Client: The target is a bacterial putative pterin-4-alpha-carbinolamine dehydratase: MAPSPLSPAEVESRLAGLDGWSLVEGKLHRELGFADFNEAFGFMARAALAAERLDHHPDWSNSWNTVTVDIVSHAAGGVTETCFALATRMSELAGGASARP

My starting nanobody is: QVQLVESGGGLVQAGGSLRLSCAASGATDSIQLMTWFRQAPGKEREFVAAVRYKDDKTTYLPSVKGRFTISRDNAKNTVYLQMSSLKPEDTAVYYCGGYALIDSGLSLYKDYWGQGTQVTVSS

A model of the two together, with the target as the first chain:
Amino acid sequence: MAPSPLSPAEVESRLAGLDGWSLVEGKLHRELGFADFNEAFGFMARAALAAERLDHHPDWSNSWNTVTVDIVSHAAGGVTETCFALATRMSELAGGASARP
Amino acid sequence: QVQLVESGGGLVQAGGSLRLSCAASGATDSIQLMTWFRQAPGKEREFVAAVRYKDDKTTYLPSVKGRFTISRDNAKNTVYLQMSSLKPEDTAVYYCGGYALIDSGLSLYKDYWGQGTQVTVSS
Repeated sequence: MAPSPLSPAEVESRLAGLDGWSLVEGKLHRELGFADFNEAFGFMARAALAAERLDHHPDWSNSWNTVTVDIVSHAAGGVTETCFALATRMSELAGGASARP
Repeated sequence: QVQLVESGGGLVQAGGSLRLSCAASGATDSIQLMTWFRQAPGKEREFVAAVRYKDDKTTYLPSVKGRFTISRDNAKNTVYLQMSSLKPEDTAVYYCGGYALIDSGLSLYKDYWGQGTQVTVSS
């Protein structure tokens, strides 16, 4: 059973509680900059473990010290609680890895 | 478990002011964000304002920015919405919402809602 997507009002409320994330083309979007490749890749490795635990995976890429992230639930047709759980966990991990806003 | 109770609604003439209050009780230490929403008859619920607890960052619906101010009193576990320069289009039921952490391991959160308080702005 696919979870229900959050309403626009609910999405706005949750985004008010997160730094660096925005809604872009219906997806949670963030571009994270790190000091170097080691920090960016280390972040991605930890974030991948969190994504696997949630069974929800981002559409993301890495270029040198930059990680670009988009999160949506295709099954739900929108942004869900689980999307925000992943985004929140990634923010926590990025803060510990000295990511720039 | 968090409980939210709104008060302060009423009838006011256009250009007037009202202050809404939202008292939180229960597991209030888990609250990360408090919000105000509104819903006019026949419309979807609309985000109005939020205050983030960790640093008091505020966010507003563009149409109310400069007219509404969200604030909180930690000692009383209460959040306020000061509404000024009210317009008939601000007429709605106003709801207080709380966004609380329920599982730190998975970073899972839950919304809590109050019962709502009616604000009616006459022309």

Consultant: Every structure and outcome here is a computed prediction, not a laboratory measurement.

Client: Numbering sequentially along each chain, would R52N + K54Y in the binder make the complex more or less stable?

Consultant: Less stable, by prediction, so the start remains the incumbent. In CDR2, Arg52 lies against the target's Gly17 and forms a salt bridge with Asp19, while Lys54 has no lasting contact. The variant has no reliable pose, but losing positive charge near Asp19 plausibly hurts.

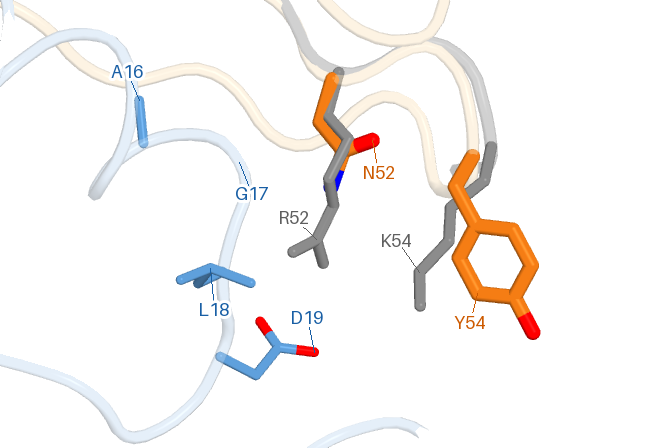
R52N + K54Y overlaid on the incumbent's pose near target Gly17 and Asp19, with old side chains gray, new ones orange and target residues blue. Each close-up shows one of several predicted models, with close polar atoms joined by dashes; the description keeps to bonds found in a majority of the models.

Client: Is R52G + G105Y + L108E enhancing, neutral or detrimental for affinity?

Consultant: Predicted detrimental, with no dependable pose. Glycine removes the side chain that paired with Asp19. In CDR3, Gly105 had a backbone hydrogen bond with target Arg53, and Leu108 grazed Ala85. Any of these mutations could be responsible.

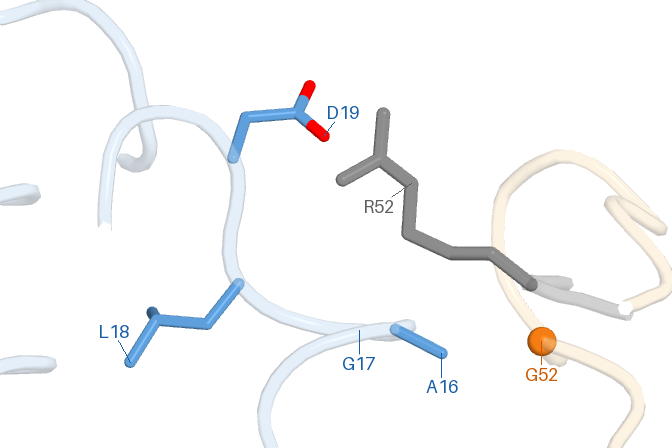
R52G near target Gly17 and Asp19.

Client: My budget only covers improved binding. Does L33I + K57T + D111Y qualify?

Consultant: It doesn't; predicted binding falls and the placement becomes uncertain. Binder Leu33 rested on Gly17, Lys57 paired with Asp19, and Asp111 with Arg14. Neutral replacements cannot keep those salt bridges, which may outweigh relieving Asp111's repulsion from the target's Glu10 and Glu81.

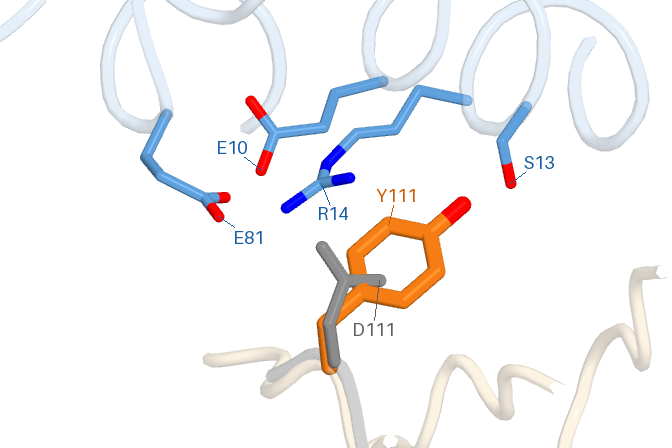
D111Y overlaid on the incumbent's pose near target Glu10, Arg14 and Glu81.

Client: Would A100V + K110R stabilize or destabilize the complex?

Consultant: It is predicted to destabilize it, leaving no clear pose. Neither CDR3 residue touched the target consistently, so the contacts don't explain this.

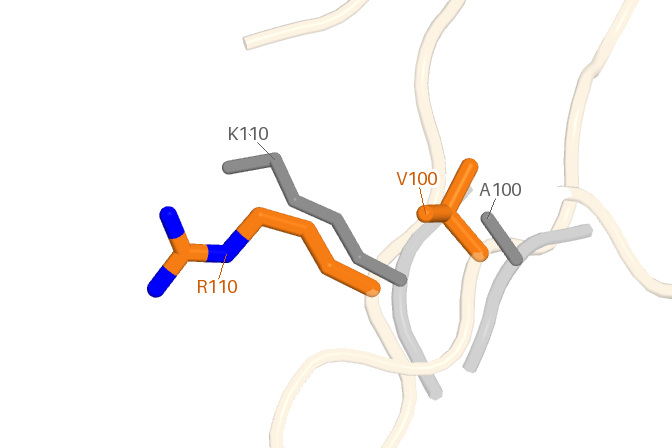
A100V + K110R, with no target residue close enough to draw.

Client: How would you classify L33Y + Y99W?

Consultant: Detrimental to modelled affinity. Binder Leu33 sat against Gly17, and Tyr99 both leaned on and hydrogen-bonded to Arg14. The larger rings may fit poorly, though without a trustworthy pose that is only an inference.

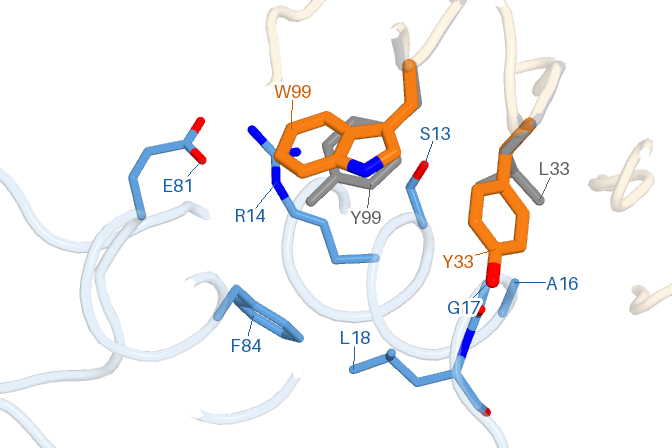
L33Y + Y99W overlaid on the incumbent's pose near target Arg14 and Gly17.

Client: Does L33E + T35Y + L106V earn a place in my budget?

Consultant: No, expected binding drops, and no convincing pose emerges. In CDR1, a charge replaces the leucine on target Gly17, and a bulky ring replaces the threonine grazing Ser13. Valine also shortens the CDR3 side chain that reached Leu54. Each could disturb the fit.

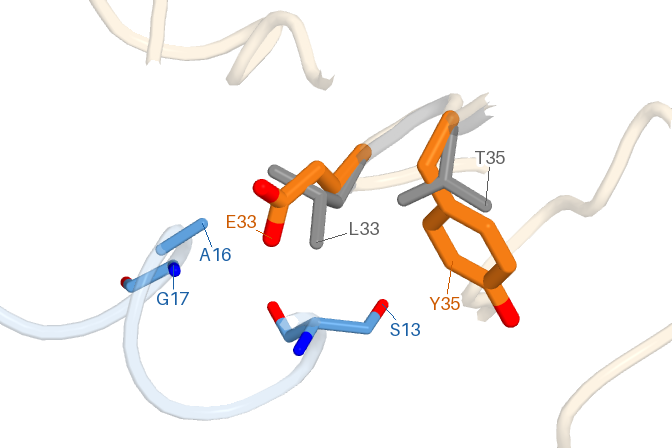
L33E + T35Y overlaid on the incumbent's pose near target Ser13 and Gly17.

Client: With K54R + Y99E + S107T, is the complex more or less stable?

Consultant: Far more stable in the prediction, making this the new incumbent. Binder Arg54 forms a salt bridge with Asp19, which lysine did not. Glu99 stays against Arg14, now as its charge partner, and hydrogen-bonds to Ser13. Thr107 keeps serine's contact with Thr88 but drops its hydrogen bond to Glu92. Meanwhile, binder Tyr109 shifts from Thr88 to Arg14, and Leu106 leaves Leu54. Better charge matching is a likely reason, though no mutation is isolated.

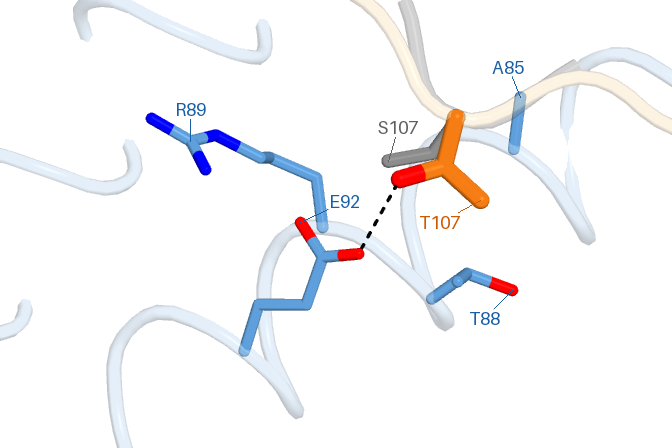
S107T near target Thr88 and Glu92.

Client: Is R54S + E99Y enhancing, neutral or detrimental?

Consultant: Strongly detrimental, as predicted. Serine and tyrosine cannot make the new salt bridges to the target's Asp19 and Arg14, and the pose is no longer reliable. That suggests at least one of those charges matters.

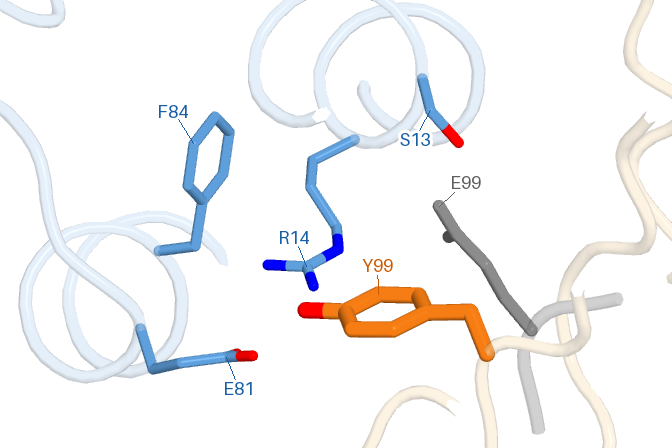
E99Y near target Ser13 and Arg14.

Client: Does R52K + D111L qualify as an improvement?

Consultant: It doesn't; computed binding goes down. Binder Lys52 keeps the Asp19 salt bridge but loses the hydrogen bond arginine makes to Gly17's backbone in the incumbent. Leu111 rests on Glu10 and escapes repulsion from Glu81, but surrenders the Arg14 salt bridge. Binder Asp55 also ends up near the like-charged Asp19. The polar losses seem to outweigh the added packing.

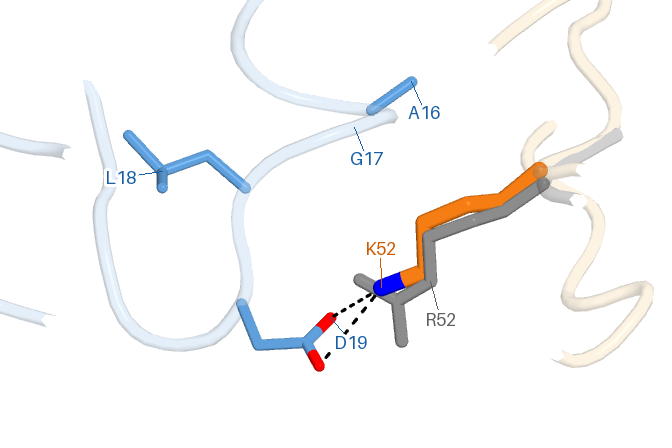
R52K near target Gly17 and Asp19.

Client: What would S104P + Y109S do to the complex's stability?

Consultant: Predicted stability rises, and both mutations join the incumbent. Binder position 104 has no lasting contact before or after, and Ser109 only brushes Arg14, where tyrosine packed. The gains lie elsewhere: Thr35 settles on Ser13, Leu106 returns to Leu54, and Thr107 hydrogen-bonds to Ala85's backbone. Proline's rigidity or serine's smaller size may help CDR3 seat itself.

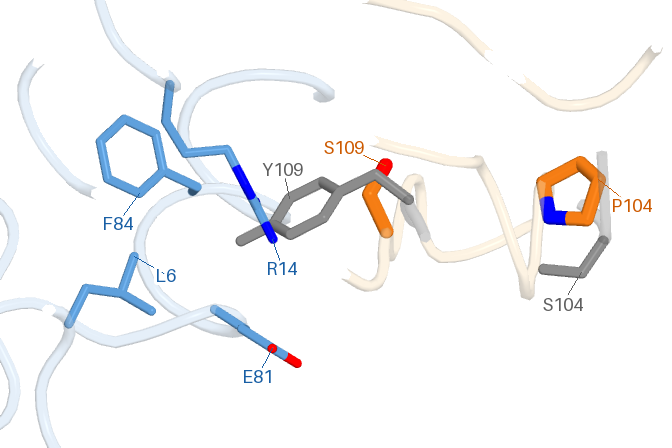
S104P + Y109S near target Arg14 and Glu81.

Client: Which class does R52H + S109G fall into?

Consultant: Predicted to be severely detrimental, with no credible pose. Histidine is shorter than arginine and mostly uncharged, so it probably cannot hold the target's Gly17 and Asp19 as Arg52 did. Ser109 made only glancing contacts, but glycine could loosen the loop.

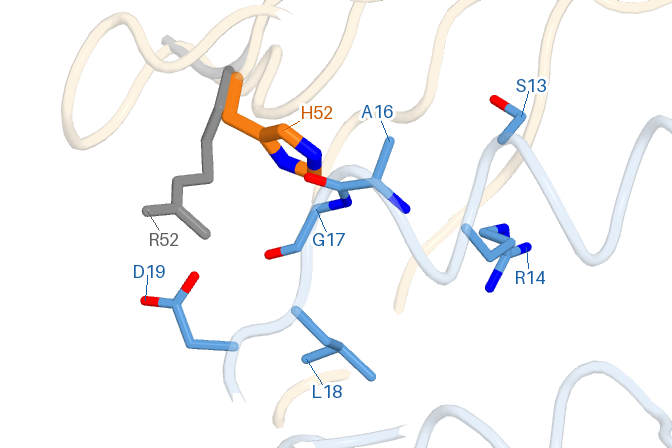
R52H overlaid on the incumbent's pose near target Gly17 and Asp19.

Client: Is R54K + E99Y worth funding for better binding?

Consultant: No, predicted binding falls sharply and the pose is uncertain. Both positions revert to their starting residues, which lacked salt bridges to the target's Asp19 and Arg14. Thr107 remains, so Arg54, Glu99 or both appear important to the earlier gain.

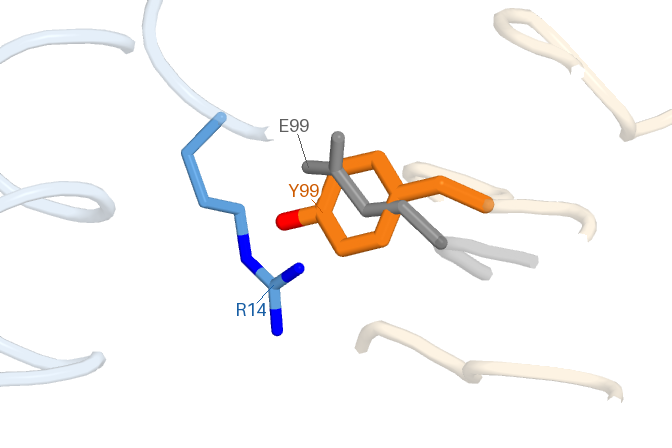
E99Y beside target Arg14.

Client: More or less stable with L106I + L108I + S109G?

Consultant: Much less stable, in the model. Binder Leu106 lay against Arg53 and Leu54, whereas isoleucine makes no lasting contact. Ile108 keeps Ala85 but loses Glu81, and Gly109 no longer brushes the target. Thr107 also loses its hold on Ala85 and Thr88. Branching closer to the backbone may suit this helical surface poorly, although glycine could share the blame.

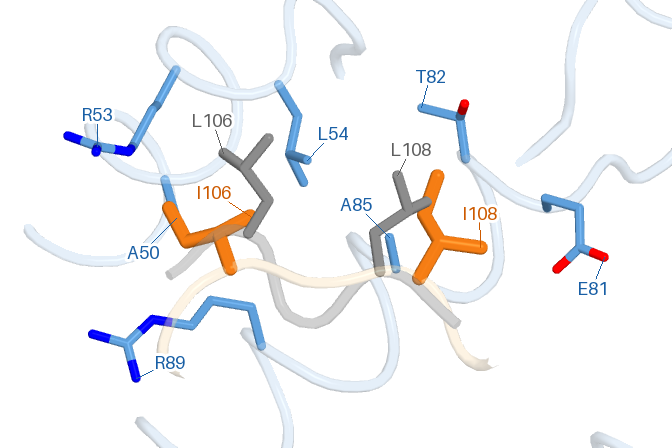
L106I + L108I near target Arg53, Leu54, Glu81 and Ala85.

Client: How do you classify K57I + E99D + S109R?

Consultant: Highly detrimental to expected affinity. Binder Ile57 loses lysine's salt bridge to Asp19. Asp99 still pairs with Arg14, and Arg109 only skims the surface. Elsewhere, Arg52 loses its Gly17 hydrogen bond and Leu108 leaves Glu81 and Ala85. Keeping an acid at 99 is apparently not enough.

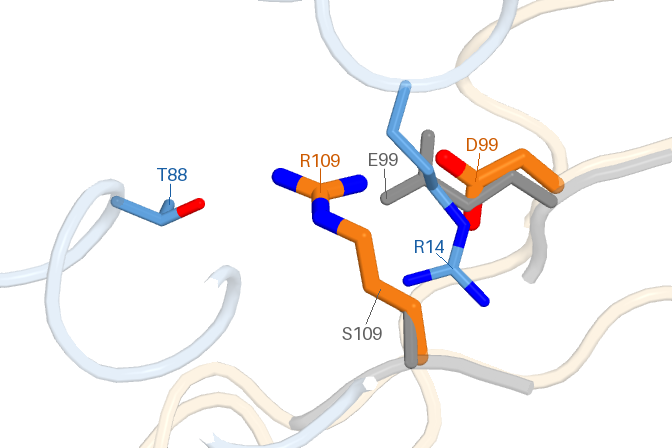
E99D + S109R near target Arg14 and Thr88.

Client: Does T35Y + L106S + T107F make the budget?

Consultant: It doesn't; modelled binding drops steeply, without a reliable pose. Binder Thr35 hydrogen-bonded to Ser13, and Thr107 to Ala85's backbone while nestling against Thr88 and Arg89. Aromatic rings may crowd those sites, and serine lacks Leu106's hydrophobic reach toward Leu54.

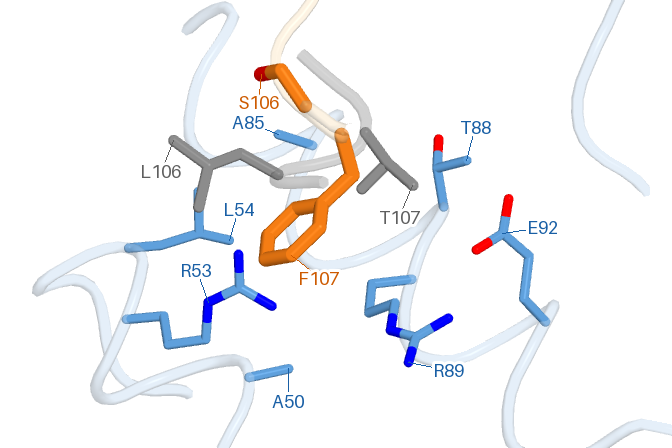
L106S + T107F near target Leu54, Ala85, Thr88 and Arg89.

Client: Would A100V + G105D leave the complex more or less stable?

Consultant: More stable, by prediction, so both are kept. Binder Gly105 only grazed Arg53, whereas Asp105 makes a backbone hydrogen bond with Arg89. An acid may suit that arginine-bearing patch, though no salt bridge appears there, and Glu99 loses its own with Arg14. Val100, like alanine, makes no lasting contact. It appeared earlier in a poorer design, so its contribution is unclear.

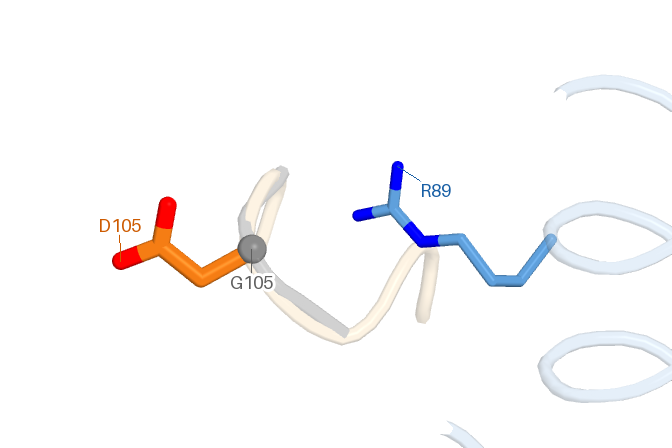
G105D beside target Arg89.

Client: Which design is best overall?

Consultant: This incumbent, carrying K54R + Y99E + A100V + S104P + G105D + S107T + Y109S. It is predicted to bind far better than the start, with a confidently modelled interface: QVQLVESGGGLVQAGGSLRLSCAASGATDSIQLMTWFRQAPGKEREFVAAVRYRDDKTTYLPSVKGRFTISRDNAKNTVYLQMSSLKPEDTAVYYCGGEVLIDPDLTLSKDYWGQGTQVTVSS

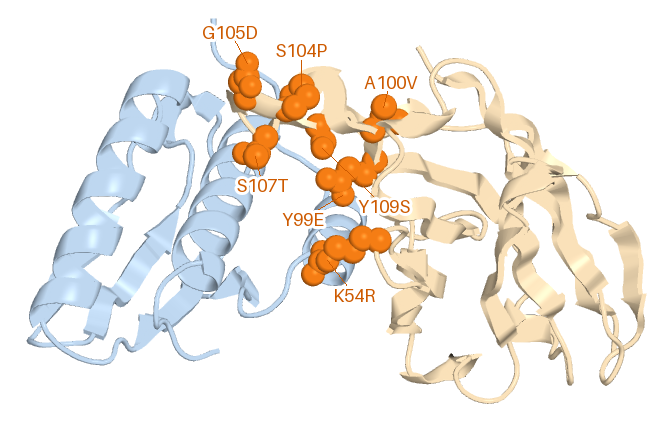
The final complex, with the target pale blue, the binder pale orange and side chains that differ from the start as orange spheres.

Client: What does this target want from a binder?

Consultant: The predictions favor positive charge around target Asp19, supplied by binder Arg52, Arg54 and Lys57. Near target Arg14 they favor acids: Asp111 forms a salt bridge, and Glu99 packs there, although its charge pairing comes and goes.

The target's helix from Ala9 to Gly17 is covered by hydrophobic Leu33 and framework Phe37, Phe47 and Trp113, with small, polar Thr35 and Thr59 alongside. In CDR3, the predictions favor leucine at 106 against Arg53 and Leu54, threonine at 107 against Ala85 and Thr88, and leucine at 108 against Glu81 and Ala85. Pro104 and Asp105 make backbone hydrogen bonds with Arg89, and Ser109 with Arg14.

They argue against removing CDR2's positive charges, restoring tyrosine at 99, placing aromatic rings at 33, 35 or 107, and replacing Leu106. Since every design changed several residues together, these preferences remain inferences about any single position.